Researcher: The surface our minibinder is meant to cover is a patch of strands and loops, with a little helix, on a SUEL-type lectin domain-containing protein from Acereae.

The target sequence is: MNKDVNTLVLLEEISSNPSLVSFKTVVVGTACGNAYENKTLELSCQGRPIAGVLFASFGDPRGSCGSFTKGTCDAQEDVLSIIQKECIAKESCSIQVIEEKLSKTSCKNIVKRLAVEAVC

The starting binder is: QDDASHVRIEPAGNRKRLLIVKEKGKALFLFRQKNKLHKLEVTARGSKIEPSPSFKDGKFEIDIRVDGYRFRVIIDDNKVEIEAL

Structure prediction before any mutation:
């Protein structure tokens, strides 16, 4: 099933919707993953450009794909913006998980990791 | 790619998130329902789309103004409703 456009059909009967404004809903895919410091995180939307970044954390992120949260320590700089610049509008992106490319963190005595969830 | 056009709505004490991405003549609304990521795309040819999102009673409510027209989008756990105002 390519699109769930049938769910939107319930809304097409709104008589005051002018022809110049359209509404469309679709279920979209995500590119999601994590990688430890000194590894590379690869994200791919499998032939579609990455449209946005829902979550990005470098440090001690918690949870898994769909439920990532930031942990007790995290990057001092805006890692979300870095990931957006590296990944948006590309079909895939490759992020080296190192402080020199991302940010220094407040994390001490742990192996840091990067967790990212992006929208296809 | 303008980060200033991204608005995140994350109600306190709640895992629900709404991401709004504004582009010229388009607005995209990204949200989860039943563990699936949904995208609502609003297109208005050459017109500015002005969303005003809020979170009430467990639902996202977005008032959208396009020129002289107004719409209300209600997003809950199960559906997306759109009505003209």
């Amino acid at each position: 099933m390519n699109k769930d456009v049938n769910t939107l059909v319930l809304l097409e009967e709104i008589s005051s919707n002018p022809s110049l404004v359209s509404f469309k809903t679709v279920v979209v895919g995500t590119a999601c993953g994590n990688a430890y410091e000194n590894k590379t995180l690869e994200l791919s939307c499998q032939g579609r450009p990455i449209a946005g970044v829902l979550f990005a954390s470098f440090g001690d992120p918690r949870g898994s794909c769909g439920s990532f949260t930031k942990g007790t320590c995290d990057a001092q700089e805006d890692v979300l913006s870095i990931i957006q610049k590296e990944c948006i509008a590309k079909e895939s992106c490759s992020i080296q998980v190192i402080e020199e490319k991302l940010s220094k963190t407040s994390c001490k005595n742990i192996v840091k990791r990067l967790a990212v969830e992006a929208v296809c | 790619q303008d980060d200033a056009s991204h608005v995140r709505i994350e109600p306190a004490g709640n895992r629900k998130r709404l991401l709004i991405v504004k582009e010229k003549g388009k607005a995209l609304f990204l949200f989860r329902q039943k563990n699936k990521l949904h995208k609502l795309e609003v297109t208005a040819r050459g017109s500015k789309i002005e969303p005003s999102p809020s979170f009430k009673d467990g639902k996202f409510e977005i008032d959208i103004r396009v020129d002289g027209y107004r719409f209300r989008v209600i997003i809950d756990d199960n559906k997306v409703e759109i009505e003209a105002l």

Modeller: All structures and outcomes here are computed, with each effect coming from a comparison of predicted interfaces and none from measurement. The starting binder has no reliable placement on the target.

Researcher: As a first step, is V42M an upgrade for binding?

Modeller: No, it's a predicted downgrade. Neither valine nor the longer methionine in the binder's fourth strand gives a trustworthy pose, so contacts can't tell us why.

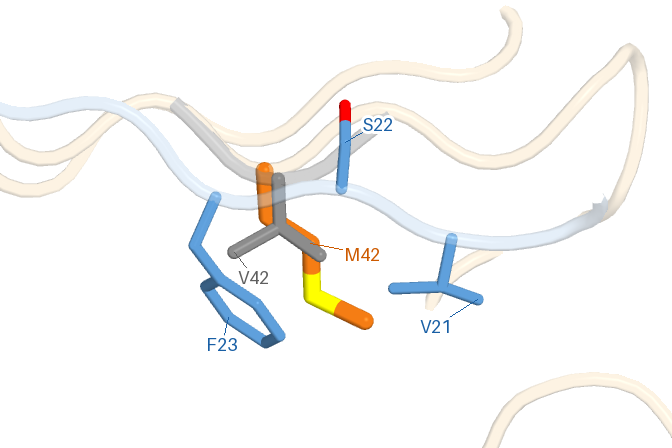
V42M near target Val21, Ser22 and Phe23, with the old side chain gray, the new one orange and target residues blue. These views use one predicted model apiece and draw its polar contacts as dashes; only those that persist from model to model count as bonds in the text.

Researcher: Is binding better after L37V, or not?

Modeller: Predicted to be far better, yes, and this becomes the working design. The binder now settles into a clear pose. Its fourth-strand Val37 forms a backbone hydrogen bond with target Val28 and nestles against Val28, Thr30, Leu54 and Val119. Valine is compact and favors strands, so it may fit where leucine's extra reach gets in the way.

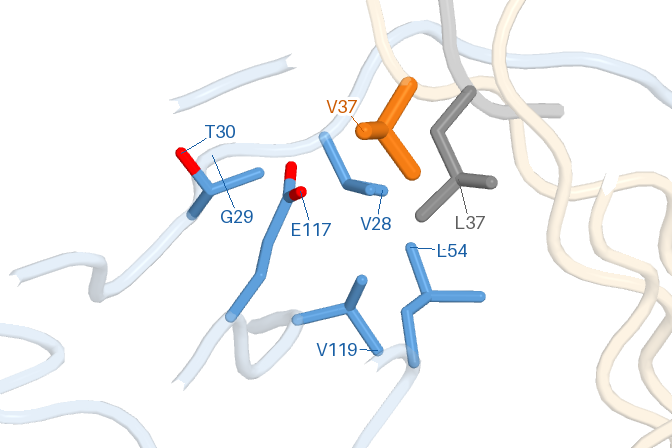
L37V with target Val28, Thr30, Leu54 and Val119.

Researcher: How would binding shift if the binder took on F71W?

Modeller: It isn't expected to shift, so we keep phenylalanine. In the binder's seventh strand, Phe71 rests against target Leu10, Val21 and Phe23. Tryptophan keeps Val21 and Phe23 but loses Leu10, suggesting either aromatic ring suits this greasy patch.

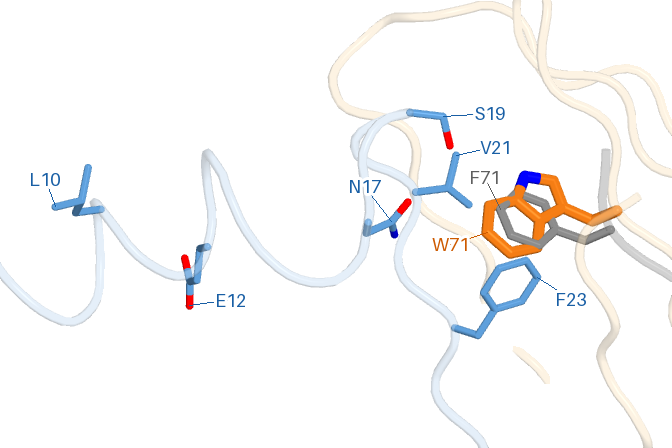
F71W with target Leu10, Val21 and Phe23.

Researcher: Is D67H an upgrade over the working design?

Modeller: No, it's a sideways move in the prediction, and isn't kept. The binder's loop residue Asp67 grazes target Asn17 and Ser19, whereas histidine leans on Leu20. Binder Phe71 also swaps target Leu10 for Ile14, with no net benefit.

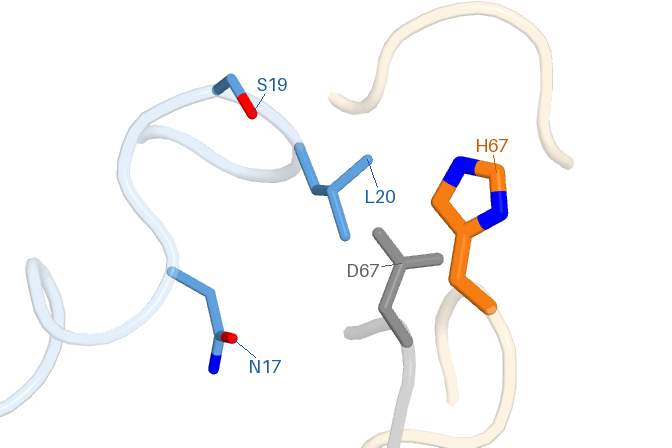
D67H with target Asn17, Ser19 and Leu20.

Researcher: Is binding better after R17T, or not?

Modeller: Not better. It's predicted to be worse. From a binder loop, Arg17 lies against target Leu54 and Phe55 and hydrogen-bonds to the Phe68 backbone. Threonine, probably too short, only brushes Leu54. The pose moves: binder Arg45 gains a backbone bond with target Leu20, while binder Arg8 and Phe71 lose target Leu54 and Leu10, respectively.

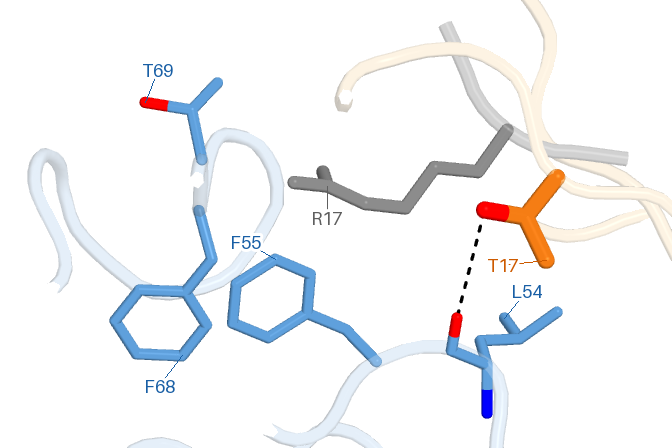
R17T with target Leu54, Phe55 and Phe68.

Researcher: How would binding shift with R17K?

Modeller: It's expected to weaken, so arginine stays. Lysine retains target Phe55 and the Phe68 backbone bond but loses Leu54, and binder Phe71 leaves target Leu10. Charge alone seems insufficient; arginine's long reach and flat tip may cover this surface better than either replacement.

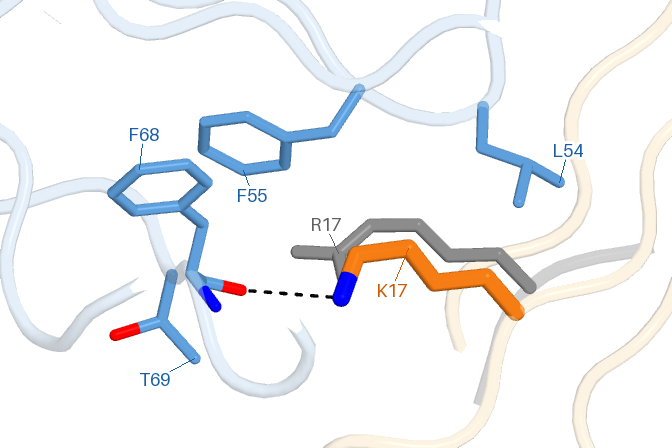
R17K with target Leu54, Phe55 and Phe68.

Researcher: Is K39L an upgrade?

Modeller: No, it's a large predicted downgrade. Like the binder's fourth-strand Lys39, leucine bonds backbone to backbone with target Val26 and touches Val26 and Val28. But the pose moves. Binder Leu19 gains target Leu54, while binder His6 loses target Ile88 and binder Arg8 loses target Leu54 and Leu80. The local contacts don't explain that movement.

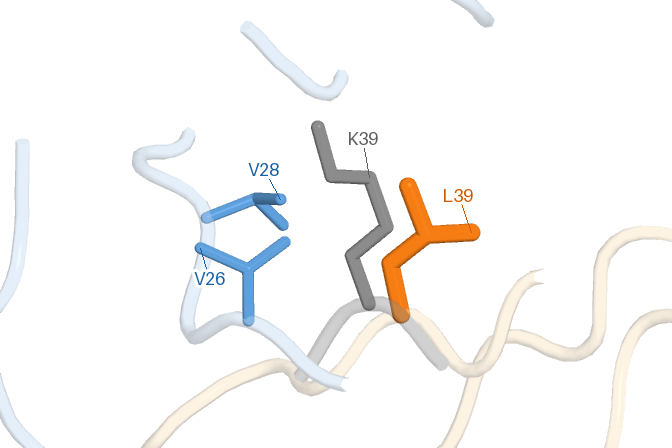
K39L with target Val26 and Val28.

Researcher: Is binding better after N78D, or not?

Modeller: Not better; it's predicted to be about unchanged, and we keep asparagine. Binder Asn78, in a loop, only skims target Asn2, and aspartate finds no lasting partner. Binder Phe71 again loses target Leu10, which seems a dispensable contact.

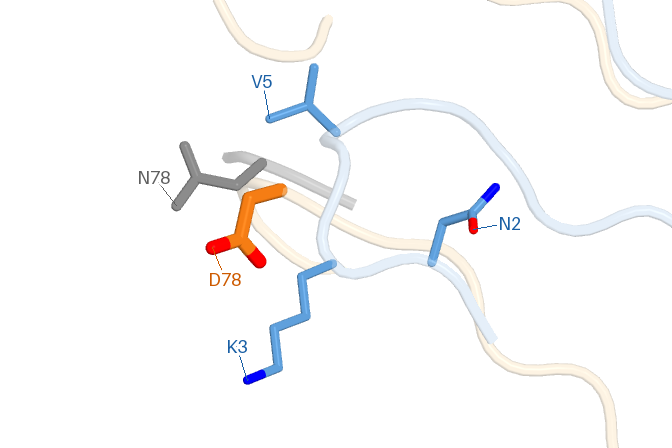
N78D with target Asn2, Lys3 and Val5.

Researcher: How would binding shift with R32K?

Modeller: It's expected to weaken sharply. Arg32, in the binder's third strand, sits against target Gly66 and forms a salt bridge with Glu117. With lysine, the binder has no dependable placement. The charge is the same, so arginine's length and forked hydrogen-bonding tip probably matter.

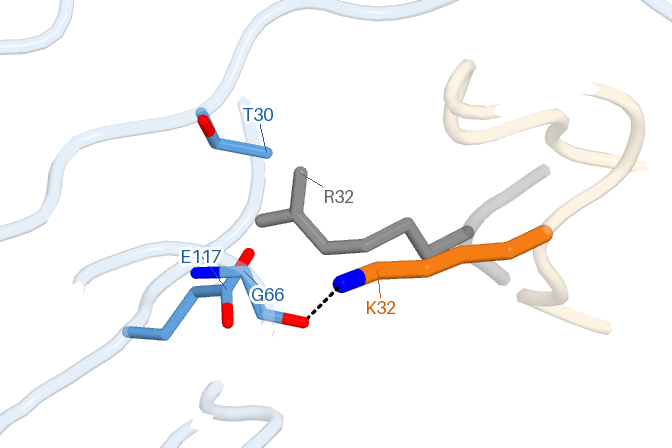
R32K with target Thr30, Gly66 and Glu117.

Researcher: Is L30K an upgrade?

Modeller: No, it's a steep downgrade in the prediction. The binder's third-strand Leu30 makes a hydrophobic contact with target Val119, and lysine leaves the whole pose uncertain. Burying a charge against that nonpolar surface is probably costly.

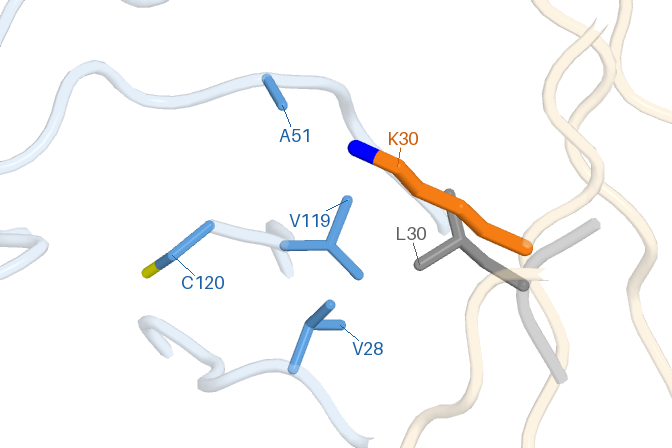
L30K with target Val28, Ala51 and Val119.

Researcher: Is binding better after E41Y, or not?

Modeller: No, it's predicted to be far worse. Binder Glu41 continues the fourth strand's pairing through a backbone hydrogen bond with target Lys24. With tyrosine, no reliable pose emerges. A backbone bond alone doesn't explain why the side chain matters so much.

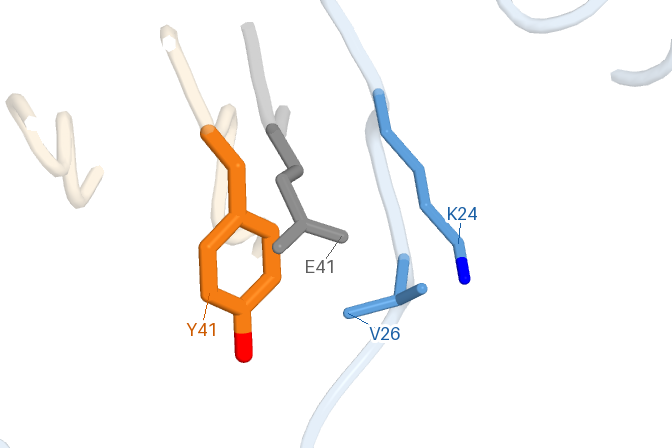
E41Y with target Lys24 and Val26.

Researcher: How would binding shift with E41D?

Modeller: It's expected to weaken greatly, so glutamate stays. Aspartate keeps the backbone bond with target Lys24, but the pose moves, and binder His6, Arg8 and Phe71 lose target Ile88, Leu54 and Leu10, respectively. Perhaps the site needs a long acidic side chain near Lys24, which neither replacement offers, though no salt bridge is modelled.

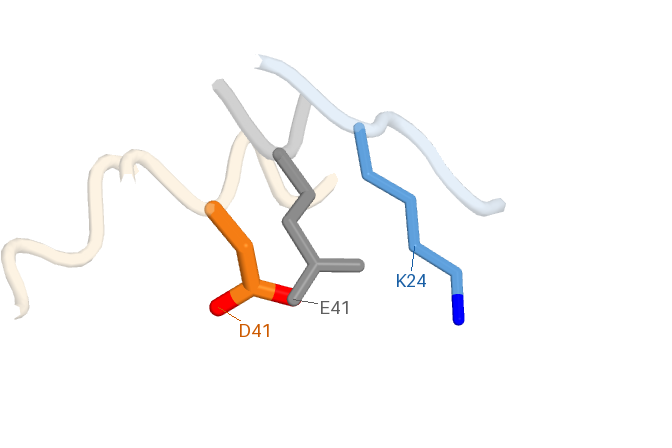
E41D with target Lys24.

Researcher: Is F60W an upgrade?

Modeller: Yes, it's a predicted upgrade, and joins L37V in the working design. Neither ring makes a persistent target contact from the binder's sixth strand, so the interface doesn't explain it. Tryptophan might steady the binder's own fold, but that's conjecture.

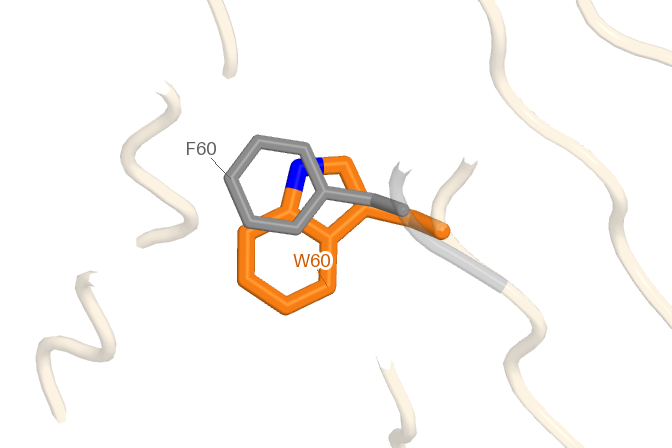
F60W, with no target residue near enough to be drawn.

Researcher: Is binding better after H38T, or not?

Modeller: No, the prediction is much worse. The binder's fourth-strand His38 lightly touches target Val26 and Val27; threonine does likewise and also grazes Thr25. Elsewhere, binder His6 loses a hydrogen bond to the target's Ala51 backbone. These small differences don't readily account for the drop.

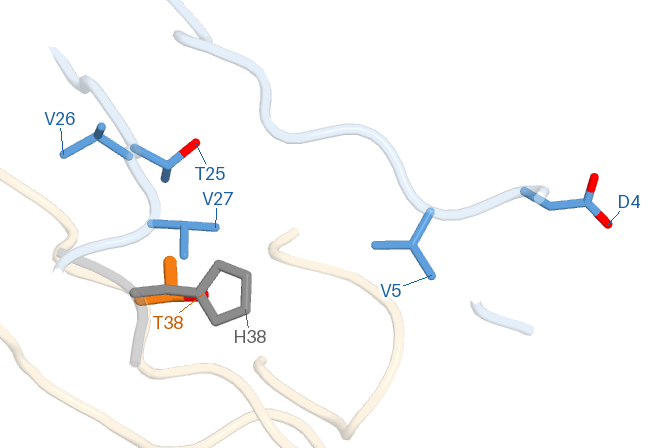
H38T with target Thr25, Val26 and Val27.

Researcher: How would binding shift with D3I?

Modeller: It's expected to weaken considerably. Binder Asp3, in a loop, has no regular partner, while isoleucine reaches target Ile88. Binder Asn14 replaces Arg15 against target Thr69, and binder Leu19 replaces Arg17 against target Leu54. Disturbing those arginines may cost more than the new hydrophobic contact returns.

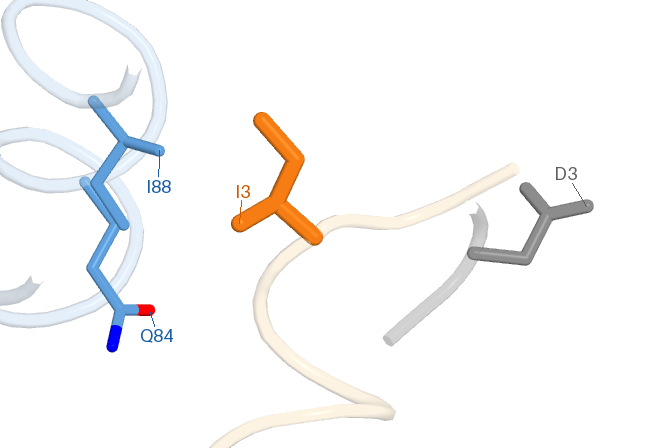
D3I with target Gln84 and Ile88, the old binder laid onto the new pose.

Researcher: Is K36A an upgrade?

Modeller: No, it's a predicted downgrade. In the binder's fourth strand, Lys36 lies against target Val27, which alanine hardly reaches. Binder Tyr69 gains target Asn17, but that apparently doesn't replace the cover from lysine's long carbon chain.

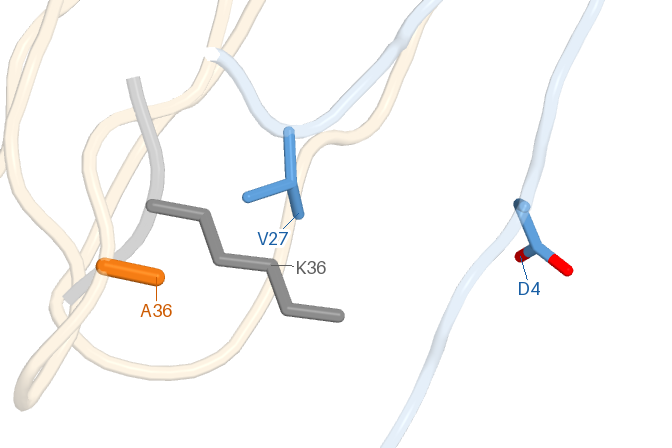
K36A with target Asp4 and Val27.

Researcher: Is binding better after V37R, or not?

Modeller: No, it's predicted to be far worse. Binder Val37 pairs with the target's Val28 backbone and fits among Val28, Thr30, Leu54 and Val119. Arginine, like the original leucine, gives no settled pose. Both are larger than valine, suggesting a tight space, and arginine also brings charge into mostly nonpolar surroundings.

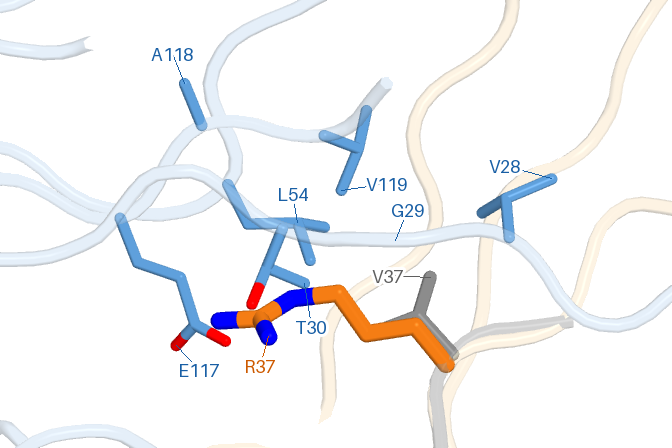
V37R with target Val28, Thr30, Leu54 and Val119, the variant laid onto the earlier design's pose.

Researcher: How would binding shift with K39F?

Modeller: It's expected to weaken severely. Binder Lys39 has its backbone bond to target Val26 and lies across Val26 and Val28; with phenylalanine, the placement becomes unreliable. Since leucine also fares badly, the site may favor a slender chain whose charged end can stay in water.

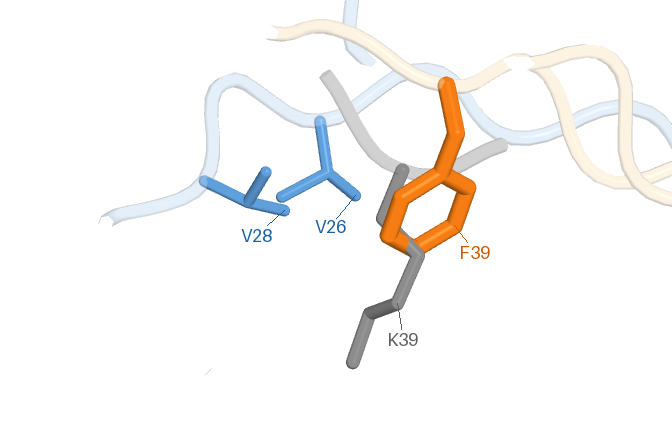
K39F with target Val26 and Val28.

Researcher: Is L30Y an upgrade?

Modeller: Yes, it's a predicted upgrade, and enters the working design. Binder Leu30 touches target Val119, while tyrosine covers Val28 as well. A broad, uncharged ring plausibly suits this surface better than leucine or charged lysine. Binder His6 loses its bond to the target's Ala51 backbone, so that bond seems inessential.

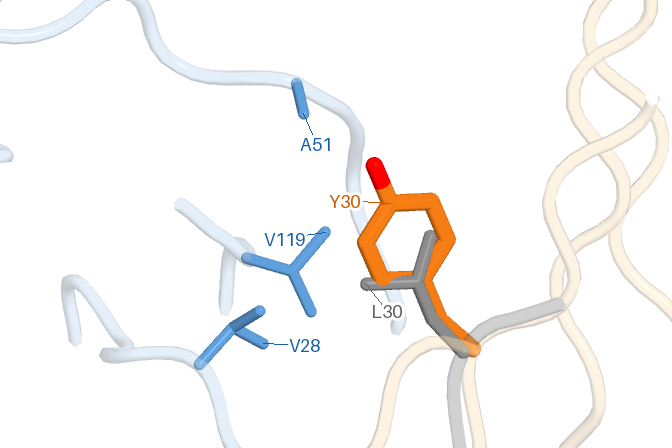
L30Y with target Val28, Ala51 and Val119.

Researcher: Which design comes out best overall?

Modeller: The one carrying L37V, F60W and L30Y. It's predicted to bind far better than the start, with a confidently modelled interface.

Its sequence is: QDDASHVRIEPAGNRKRLLIVKEKGKALFYFRQKNKVHKLEVTARGSKIEPSPSFKDGKWEIDIRVDGYRFRVIIDDNKVEIEAL

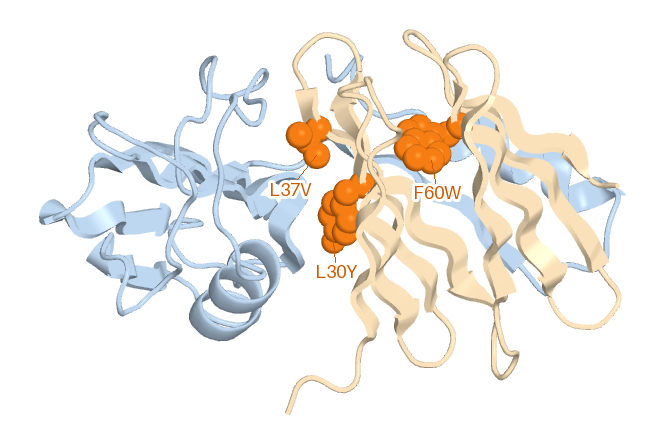
The final complex, with the target pale blue, the binder pale orange and the side chains that differ from the start as orange spheres.

Researcher: So what does this target want from a binder?

Modeller: The predictions favor a strand paired along the target's own, with binder Val37, Lys39, Glu41 and Thr43 bonding to the backbones of target Val28, Val26, Lys24 and Ser22. Along it, they favor compact valine at binder position 37, long lysines at 36 and 39, histidine at 38 and glutamate at 41.

Around that strand, they favor binder Tyr30 over target Val28 and Val119, and an aromatic ring at binder position 71 against target Val21 and Phe23. Binder Arg17 suits target Leu54, Phe55 and the Phe68 backbone, and binder Arg32 suits target Glu117. Away from the interface, tryptophan is preferred at binder position 60, for unclear reasons.

They argue against bulk at binder position 37, positive charge at 30, lysine in place of either arginine, and hydrophobic replacements at 3 or 39. Even keeping a charge or adding a hydrophobic contact can weaken predicted binding when the rest of the interface is disturbed.